# Designing a minibinder against an SCO family protein

The starting design, a 66-residue minibinder, rests mainly with its second helix against an SCO family protein from Pseudomonadota.

Target: MLTACSEPAQFKSTDISGADWGKDFALVDHNGIPRGLKDFRGKAVLVFFGYTQCPDVCPTTLASMRDALALMGGDASRVQVVFITLDPARDSAELLAQYVPAFHPSFLGLRGDEAGTAELAKDFRVFYSKQVGTTPNSYSIDHSTGSYVFDPQGRLRLLVRHGELPGNVAADLKLLLAGK

Starting binder: GISLEELIRLFLREYYRYSPRRNDPATAKYYFLFFRNRFPEEFEELRKRYSEEELFRIFEREFFRQ

A model of the two together, with the target as the first chain:
Amino acid sequence: MLTACSEPAQFKSTDISGADWGKDFALVDHNGIPRGLKDFRGKAVLVFFGYTQCPDVCPTTLASMRDALALMGGDASRVQVVFITLDPARDSAELLAQYVPAFHPSFLGLRGDEAGTAELAKDFRVFYSKQVGTTPNSYSIDHSTGSYVFDPQGRLRLLVRHGELPGNVAADLKLLLAGK
Amino acid sequence: GISLEELIRLFLREYYRYSPRRNDPATAKYYFLFFRNRFPEEFEELRKRYSEEELFRIFEREFFRQ
């Protein structure tokens, strides 16, 4: 019989604690309010990079995060989901305000300019490229998937893969909120 | 031409793939906004005959039939 009183946390998602990248952001949310990671201390923060003309990954991710929060009961109030657009040219603050809160009223859509977006994506190791469509405004964006999770102290902790089950996300978030 | 419902079905066949959330109103709204912003000239032509709310209700109905 093992008598260990403190086991290491076992996350369902990839533990990336100690990474020297992806440490912060500074953008404007869909309500016009400047936001950085420091504004969410005391909460676990899940950051997802996408855009509103993404045919699959983005709506699936946002719906899954809503479902994860629903599994967390009262703990959901200690989670902030942040959607960062890779497509500021088409994703206006007005559009983000219609799109992002439709999934959950607490979700925030964040937007920068083109250069700032590219710099931030590079810092988070998010790759993206436009794929030309039939007209200049019909492009798609191929991009890295996955969500980045910070603990309540603002430390980057987890990489949640696309397709992770909402129950697993909820369990990981609860561990972070418990100090693990 | 084609009816509004057929246009919506063609759009959904091209862009709505592999989603398990067919009865999710938030997902339906996502694709409606996608349709509106991807095809703005076509959307404005439809707006001559329908309010945006009417277009969303028709779109949502077709979305839930997928």
């Amino acid at each position: 019989m093992l008598t260990a009183c403190s086991e290491p946390a076992q996350f369902k998602s990839t533990d990336i604690s100690g990474a020297d990248w992806g440490k912060d952001f500074a953008l404007v949310d869909h309500n016009g309010i400047p936001r950085g990671l420091k504004d969410f201390r005391g909460k676990a923060v899940l950051v997802f990079f996408g855009y509103t003309q993404c045919p699959d990954v983005c709506p699936t991710t946002l719906a899954s995060m809503r479902d994860a929060l629903a599994l967390m009961g009262g703990d959901a109030s200690r989670v902030q989901v942040v959607f960062i657009t890779l497509d500021p040219a088409r994703d206006s603050a007005e559009l983000l305000a219609q799109y992002v809160p439709a999934f959950h009223p607490s979700f925030l859509g964040l937007r920068g300019d083109e250069a700032g977006t590219a710099e931030l994506a590079k810092d988070f190791r998010v790759f993206y490229s436009k794929q030309v469509g039939t007209t200049p405004n019909s492009y798609s964006i191929d991009h890295s998937t996955g969500s980045y999770v910070f603990d309540p102290q603002g430390r980057l902790r987890l990489l949640v893969r696309h397709g992770e089950l909402p129950g697993n996300v909820a369990a990981d978030l609860k561990l972070l909120l418990a100090g693990k | 031409g084609i009816s509004l419902e057929e246009l919506i079905r063609l759009f959904l066949r091209e862009y709505y793939r592999y989603s398990p959330r067919r009865n999710d109103p938030a997902t339906a709204k996502y694709y409606f906004l996608f349709f509106r912003n991807r095809f703005p000239e076509e959307f404005e032509e439809l707006r001559k005959r329908y309010s945006e709310e009417e277009l969303f209700r028709i779109f949502e109905r077709e979305f839930f039939r997928q």

On that helix, binder Tyr30 lies among target Thr52, Cys54, Pro59, Tyr99 and Phe103, while binder Leu33 meets target Leu95, Gln98 and Tyr99. From the preceding loop, binder Arg21 and Asp24 form salt bridges with target Asp67 and Arg66, respectively.

All structures and binding effects here are computed, not measured. Each variant is built on and compared with the reference, the best design so far.

## R21Y + N37D

Problem: What follows from changing both the loop and helix 2?

Solution: The variant is far more likely to bind, by the model, and becomes the reference. Tyr21 trades arginine's salt bridge for a hydrogen bond to target Asp67, adds packing on target Thr60, and removes a positive charge near target Arg66. Asp37 hydrogen-bonds to target Tyr99, where asparagine only grazed the surface. Either change may contribute.

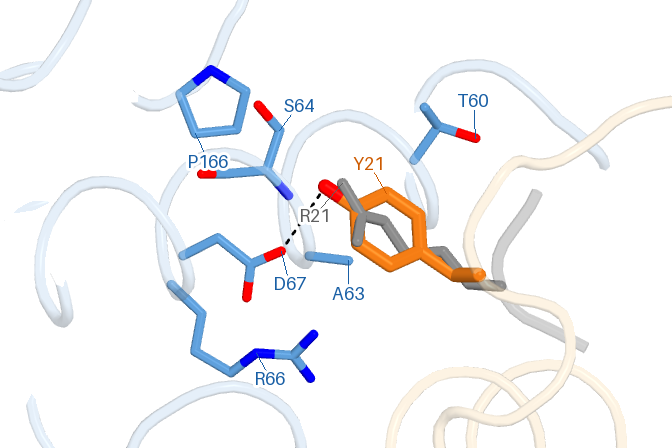
R21Y near target Ala63, Arg66 and Asp67, with the old side chain gray, the new orange and target residues blue. Here and below, any dashes link polar atoms that lie close in one sampled model; the text follows the consensus of the predictions, so the two can differ.

## L33R + F34V

Problem: How do arginine and valine fare in helix 2?

Solution: The variant is far inferior by the score, with no reliable pose. Leu33 packed against target Gln98 and Tyr99, and Phe34 against target Gln53 and Pro55. Adding charge and removing bulk may spoil those fits.

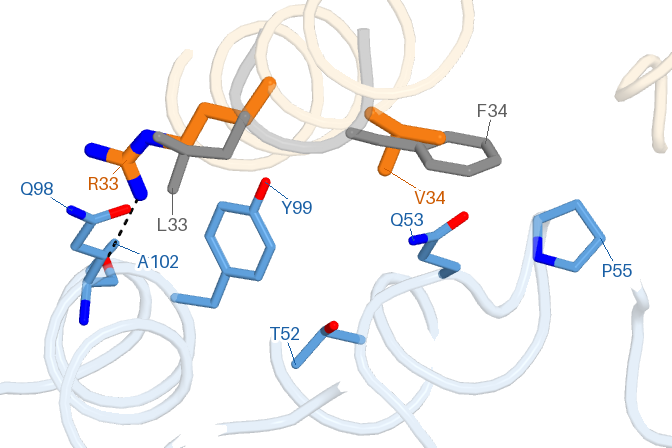
L33R + F34V near target Gln53, Pro55 and Tyr99.

## Y15R + L33A

Problem: What happens with one change in each of the first two helices?

Solution: By the model, binding is much less likely, and placement is uncertain. Tyr15's ring lay on target Pro55, and alanine probably cannot cover target Tyr99 as leucine did.

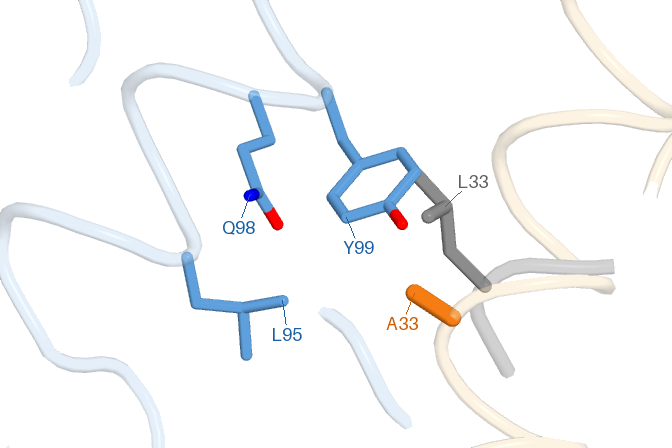
L33A near target Leu95, Gln98 and Tyr99.

## Y15H + D24E + K29V

Problem: What do these changes across helix 1, the loop and helix 2 bring?

Solution: A far inferior score results, without a dependable pose. Histidine is more polar than the ring that met target Pro55, and glutamate lengthens target Arg66's partner. Lys29 only brushed target Ala102. The cause remains unresolved.

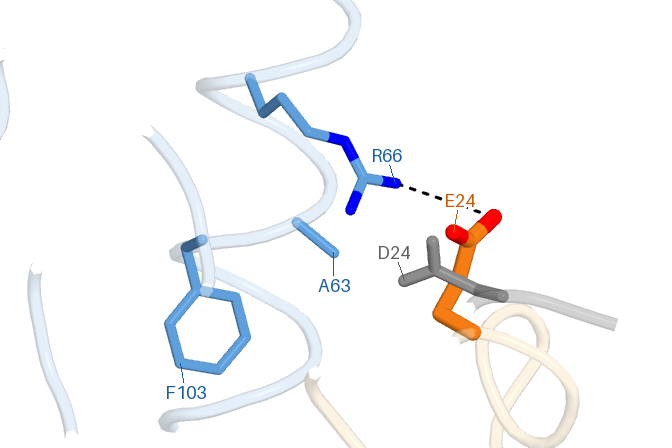
D24E near target Ala63, Arg66 and Phe103.

## Y21A + L33Q

Problem: What about a smaller loop residue and a polar helix residue?

Solution: The model finds this variant much less likely to bind and cannot place it confidently. Alanine cannot reproduce Tyr21's hydrogen bond to target Asp67, and glutamine makes the side chain facing target Tyr99 polar.

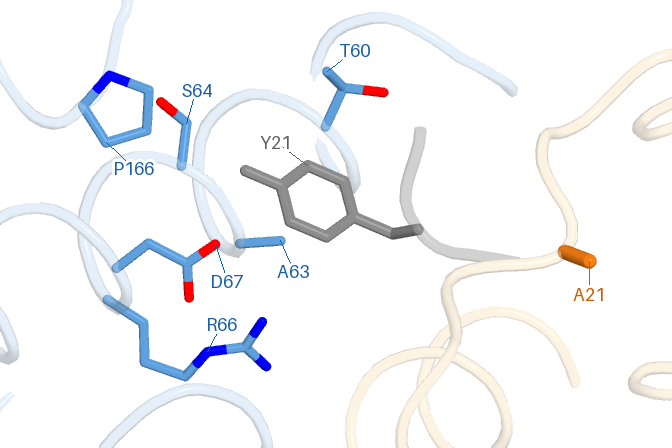
Y21A, laid onto the earlier pose, near target Ala63 and Asp67.

## Y31F + R38S

Problem: How does helix 2 respond to phenylalanine and serine?

Solution: The variant is far inferior by the score. Phe31 still covers target Pro55 and Pro59 but lacks the hydroxyl that bonded to Pro55's backbone. Ser38 gives up arginine's contact with target Ser138. Either loss could matter.

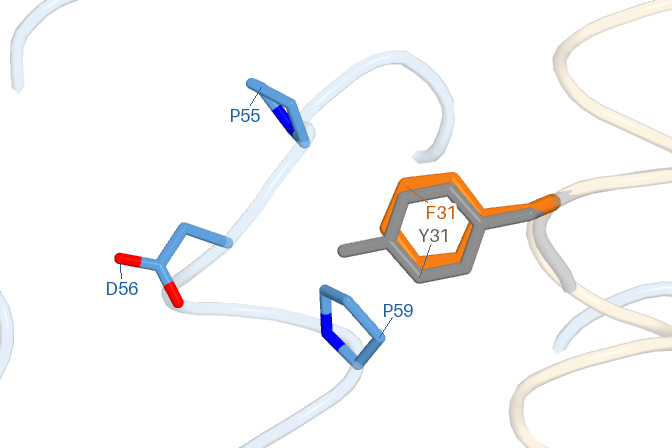
Y31F near target Pro55, Asp56 and Pro59.

## Y18K + R36K

Problem: What does lysine do in both the loop and helix 2?

Solution: Binding becomes far less likely, by the model. Neither lysine keeps a steady contact, whereas Tyr18 grazed target Asp56 and Arg36 hydrogen-bonded to target Gln98. Binder Arg17 and Tyr21 gain packing, but binder Tyr15 and Phe34 leave target Pro55, and Asp37 loses its bond to target Tyr99.

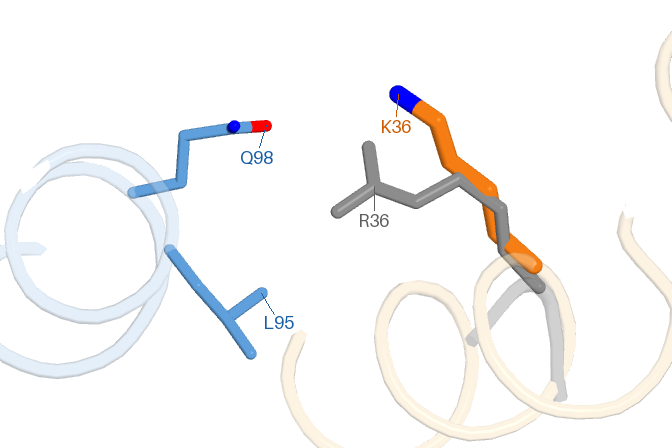
R36K near target Leu95 and Gln98.

## Y15Q + D24W

Problem: What if a ring leaves helix 1 and another enters the loop?

Solution: The score is far inferior, and no convincing pose emerges. Glutamine removes the ring from target Pro55, while tryptophan cannot form aspartate's salt bridge with target Arg66.

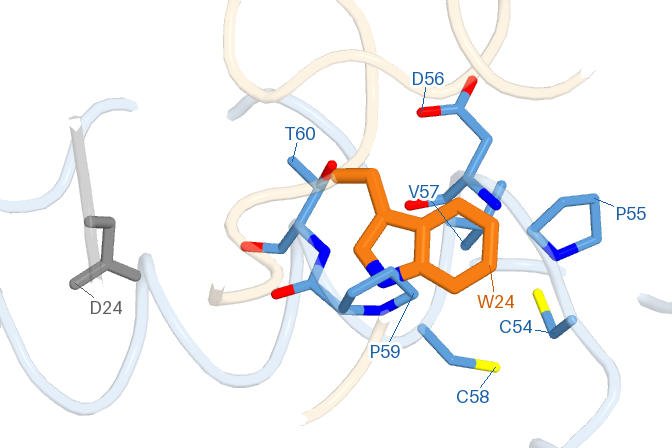
D24W, laid onto the earlier pose, with target Cys54 through Thr60.

## Y21M

Problem: How does methionine compare with the loop's Tyr21?

Solution: It is much less likely to bind, by the model. Met21 keeps only the packing on target Ala63, losing target Thr60 and the hydrogen bonds to target Asp67 and Ser64's backbone. This isolated change suggests that hydrophobicity alone is insufficient here.

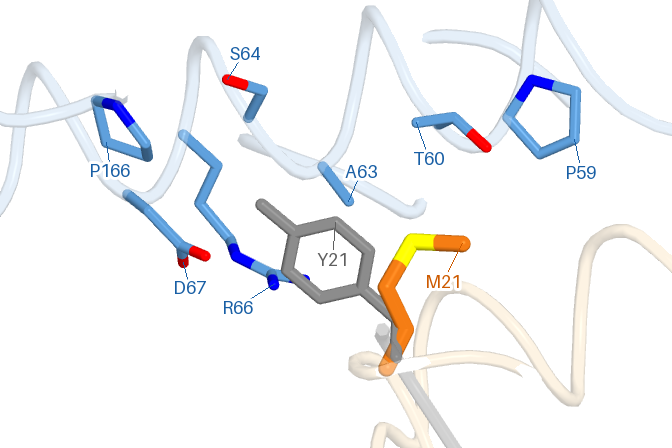
Y21M near target Thr60, Ala63, Ser64 and Asp67.

## P20V

Problem: What does replacing the loop's proline do?

Solution: The score is essentially unchanged, so the reference stays. Val20 rests on target Thr60, which proline only skimmed, and binder Tyr18 settles against target Asp56. The extra packing brings no evident advantage.

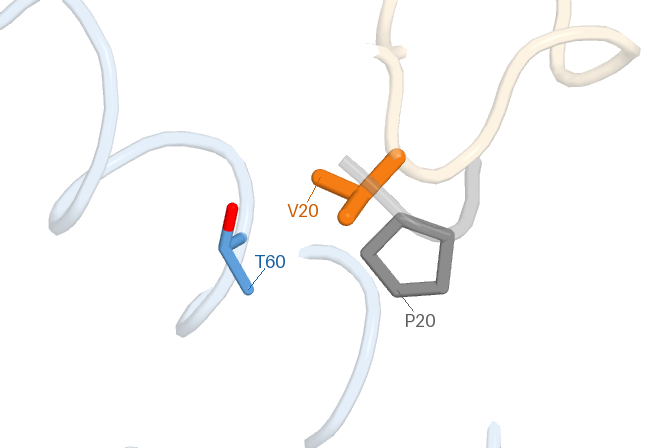
P20V beside target Thr60.

## Y21Q + A26K + Y30V

Problem: What comes of exchanging two tyrosines and an alanine?

Solution: The variant is far inferior by the score and lacks a trustworthy pose. Besides removing Tyr21's ring, it puts a long, charged residue where Ala26 met target Phe103. Valine cannot supply Tyr30's hydrogen bonds to the target backbone at Tyr51, Thr52 and Cys54.

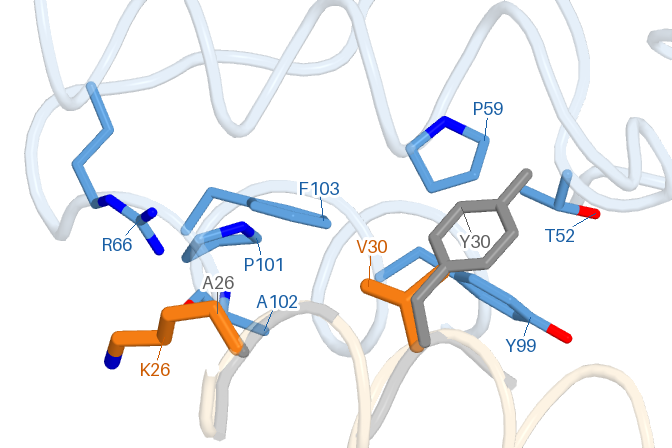
Y30V + A26K, laid onto the earlier pose, near target Thr52, Pro59 and Phe103.

## Y18K + F34M + R36Q

Problem: How does lysine in the loop combine with methionine and glutamine in helix 2?

Solution: By the model, the variant is far less likely to bind. Met34 preserves phenylalanine's contacts with target Gln53, Pro55 and Tyr99, but Lys18 and Gln36 find no steady partner. Losing the hydrogen bond to target Gln98 may hurt again, although Y18K accompanies that loss both times.

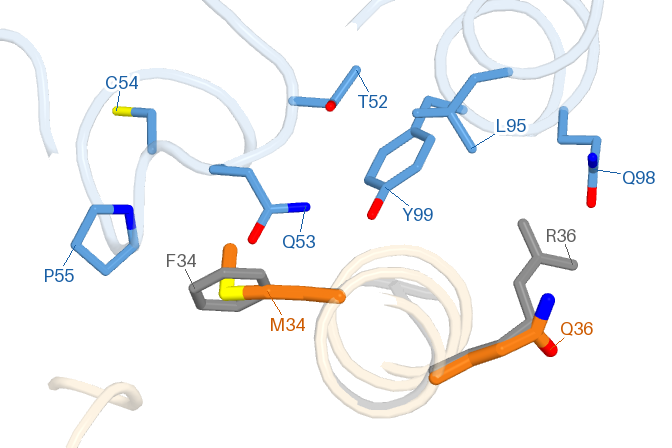
F34M + R36Q near target Gln53, Pro55 and Gln98.

## L33I

Problem: What happens when this helix 2 leucine becomes its isomer?

Solution: The score is far inferior, and the pose becomes uncertain. Isoleucine is similarly hydrophobic but branches closer to the backbone, so leucine's shape probably matters against target Gln98 and Tyr99.

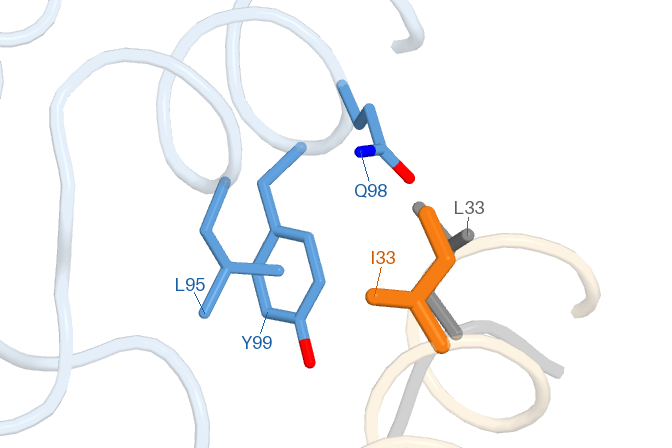
L33I near target Leu95, Gln98 and Tyr99.

## D24P + A26V + F34L

Problem: How do these nonpolar replacements in the loop and helix 2 fare?

Solution: The model makes binding much less likely, and the binder sits differently. Pro24 loses the salt bridge to target Arg66. Val26 meets target Tyr99 instead of Phe103, and Leu34 meets target Leu95 instead of Gln53 and Pro55.

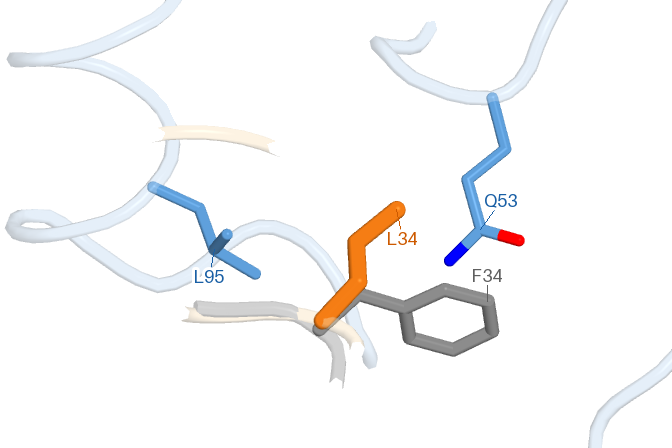
F34L near target Gln53 and Leu95, with the old binder laid onto the new pose.

## Y15F + Y18A + F34M

Problem: What follows from changing aromatics in helix 1, the loop and helix 2?

Solution: This variant is superior by the score and becomes the reference. Phe15 and Met34 keep their predecessors' contacts, including target Pro55, while Ala18 has no steady partner. Binder Arg38 gains a hydrogen bond to target Gln53. Binder Arg17 and Tyr21 gain packing on target Asp56 and Ser64, respectively, but do so in both Y18K variants too. The contacts single out no cause.

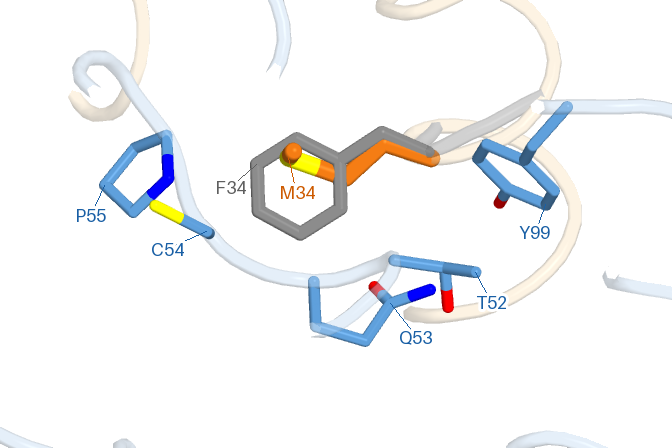
F34M near target Gln53, Pro55 and Tyr99.

## Y30W

Problem: What does a larger ring do at this helix 2 position?

Solution: The variant is more likely to bind, by the model, and becomes the reference. Trp30 retains packing on target Thr52, Pro59, Tyr99 and Phe103 and adds Tyr51, Cys58, Leu62 and Phe83. It hydrogen-bonds to the target backbone at Thr52 and Cys54, rather than Tyr51 and Thr52. Filling this largely hydrophobic pocket probably explains the gain, despite binder Arg38 losing its bond to target Gln53.

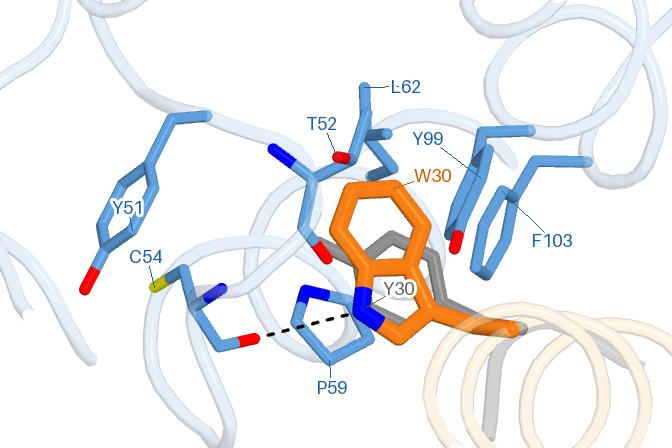
Y30W among target Tyr51, Pro59, Leu62, Tyr99 and Phe103.

## What this target wants

The best design carries Y15F + Y18A + R21Y + Y30W + F34M + N37D. It is far superior to the start by the score, with a confidently predicted interface.

Final binder: GISLEELIRLFLREFYRASPYRNDPATAKWYFLMFRDRFPEEFEELRKRYSEEELFRIFEREFFRQ

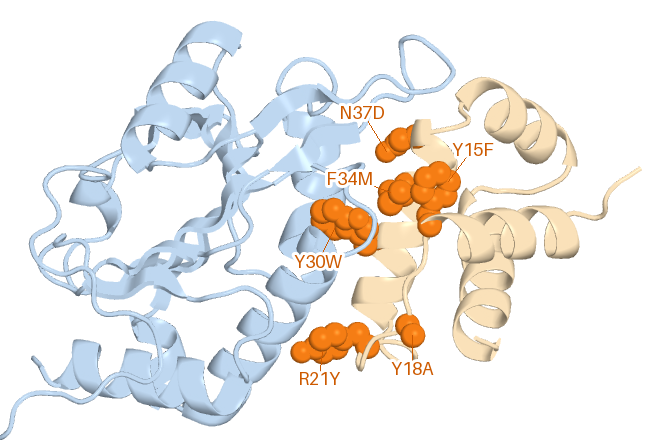
The final complex, with the target pale blue, the binder pale orange and changed side chains as orange spheres.

Single changes give the firmest guidance. The predictions favor tryptophan at binder position 30 to fill the pocket, tyrosine at 21 to combine packing with hydrogen bonds, and leucine at 33 against target Gln98 and Tyr99. They disfavor Met21 and Ile33, while position 20 accepts proline or valine.

Combined changes offer more tentative advice. Around target Pro55, the predictions favor binder Phe15, Tyr31 and Met34, with a small Ala26 against target Phe103. They also favor binder Asp24, Arg36 and Asp37 as polar partners for target Arg66, Gln98 and Tyr99, respectively. Variants that strip away these partners, put lysine at binder position 18, or place arginine, histidine or glutamine at 15 are all predicted to fare much worse.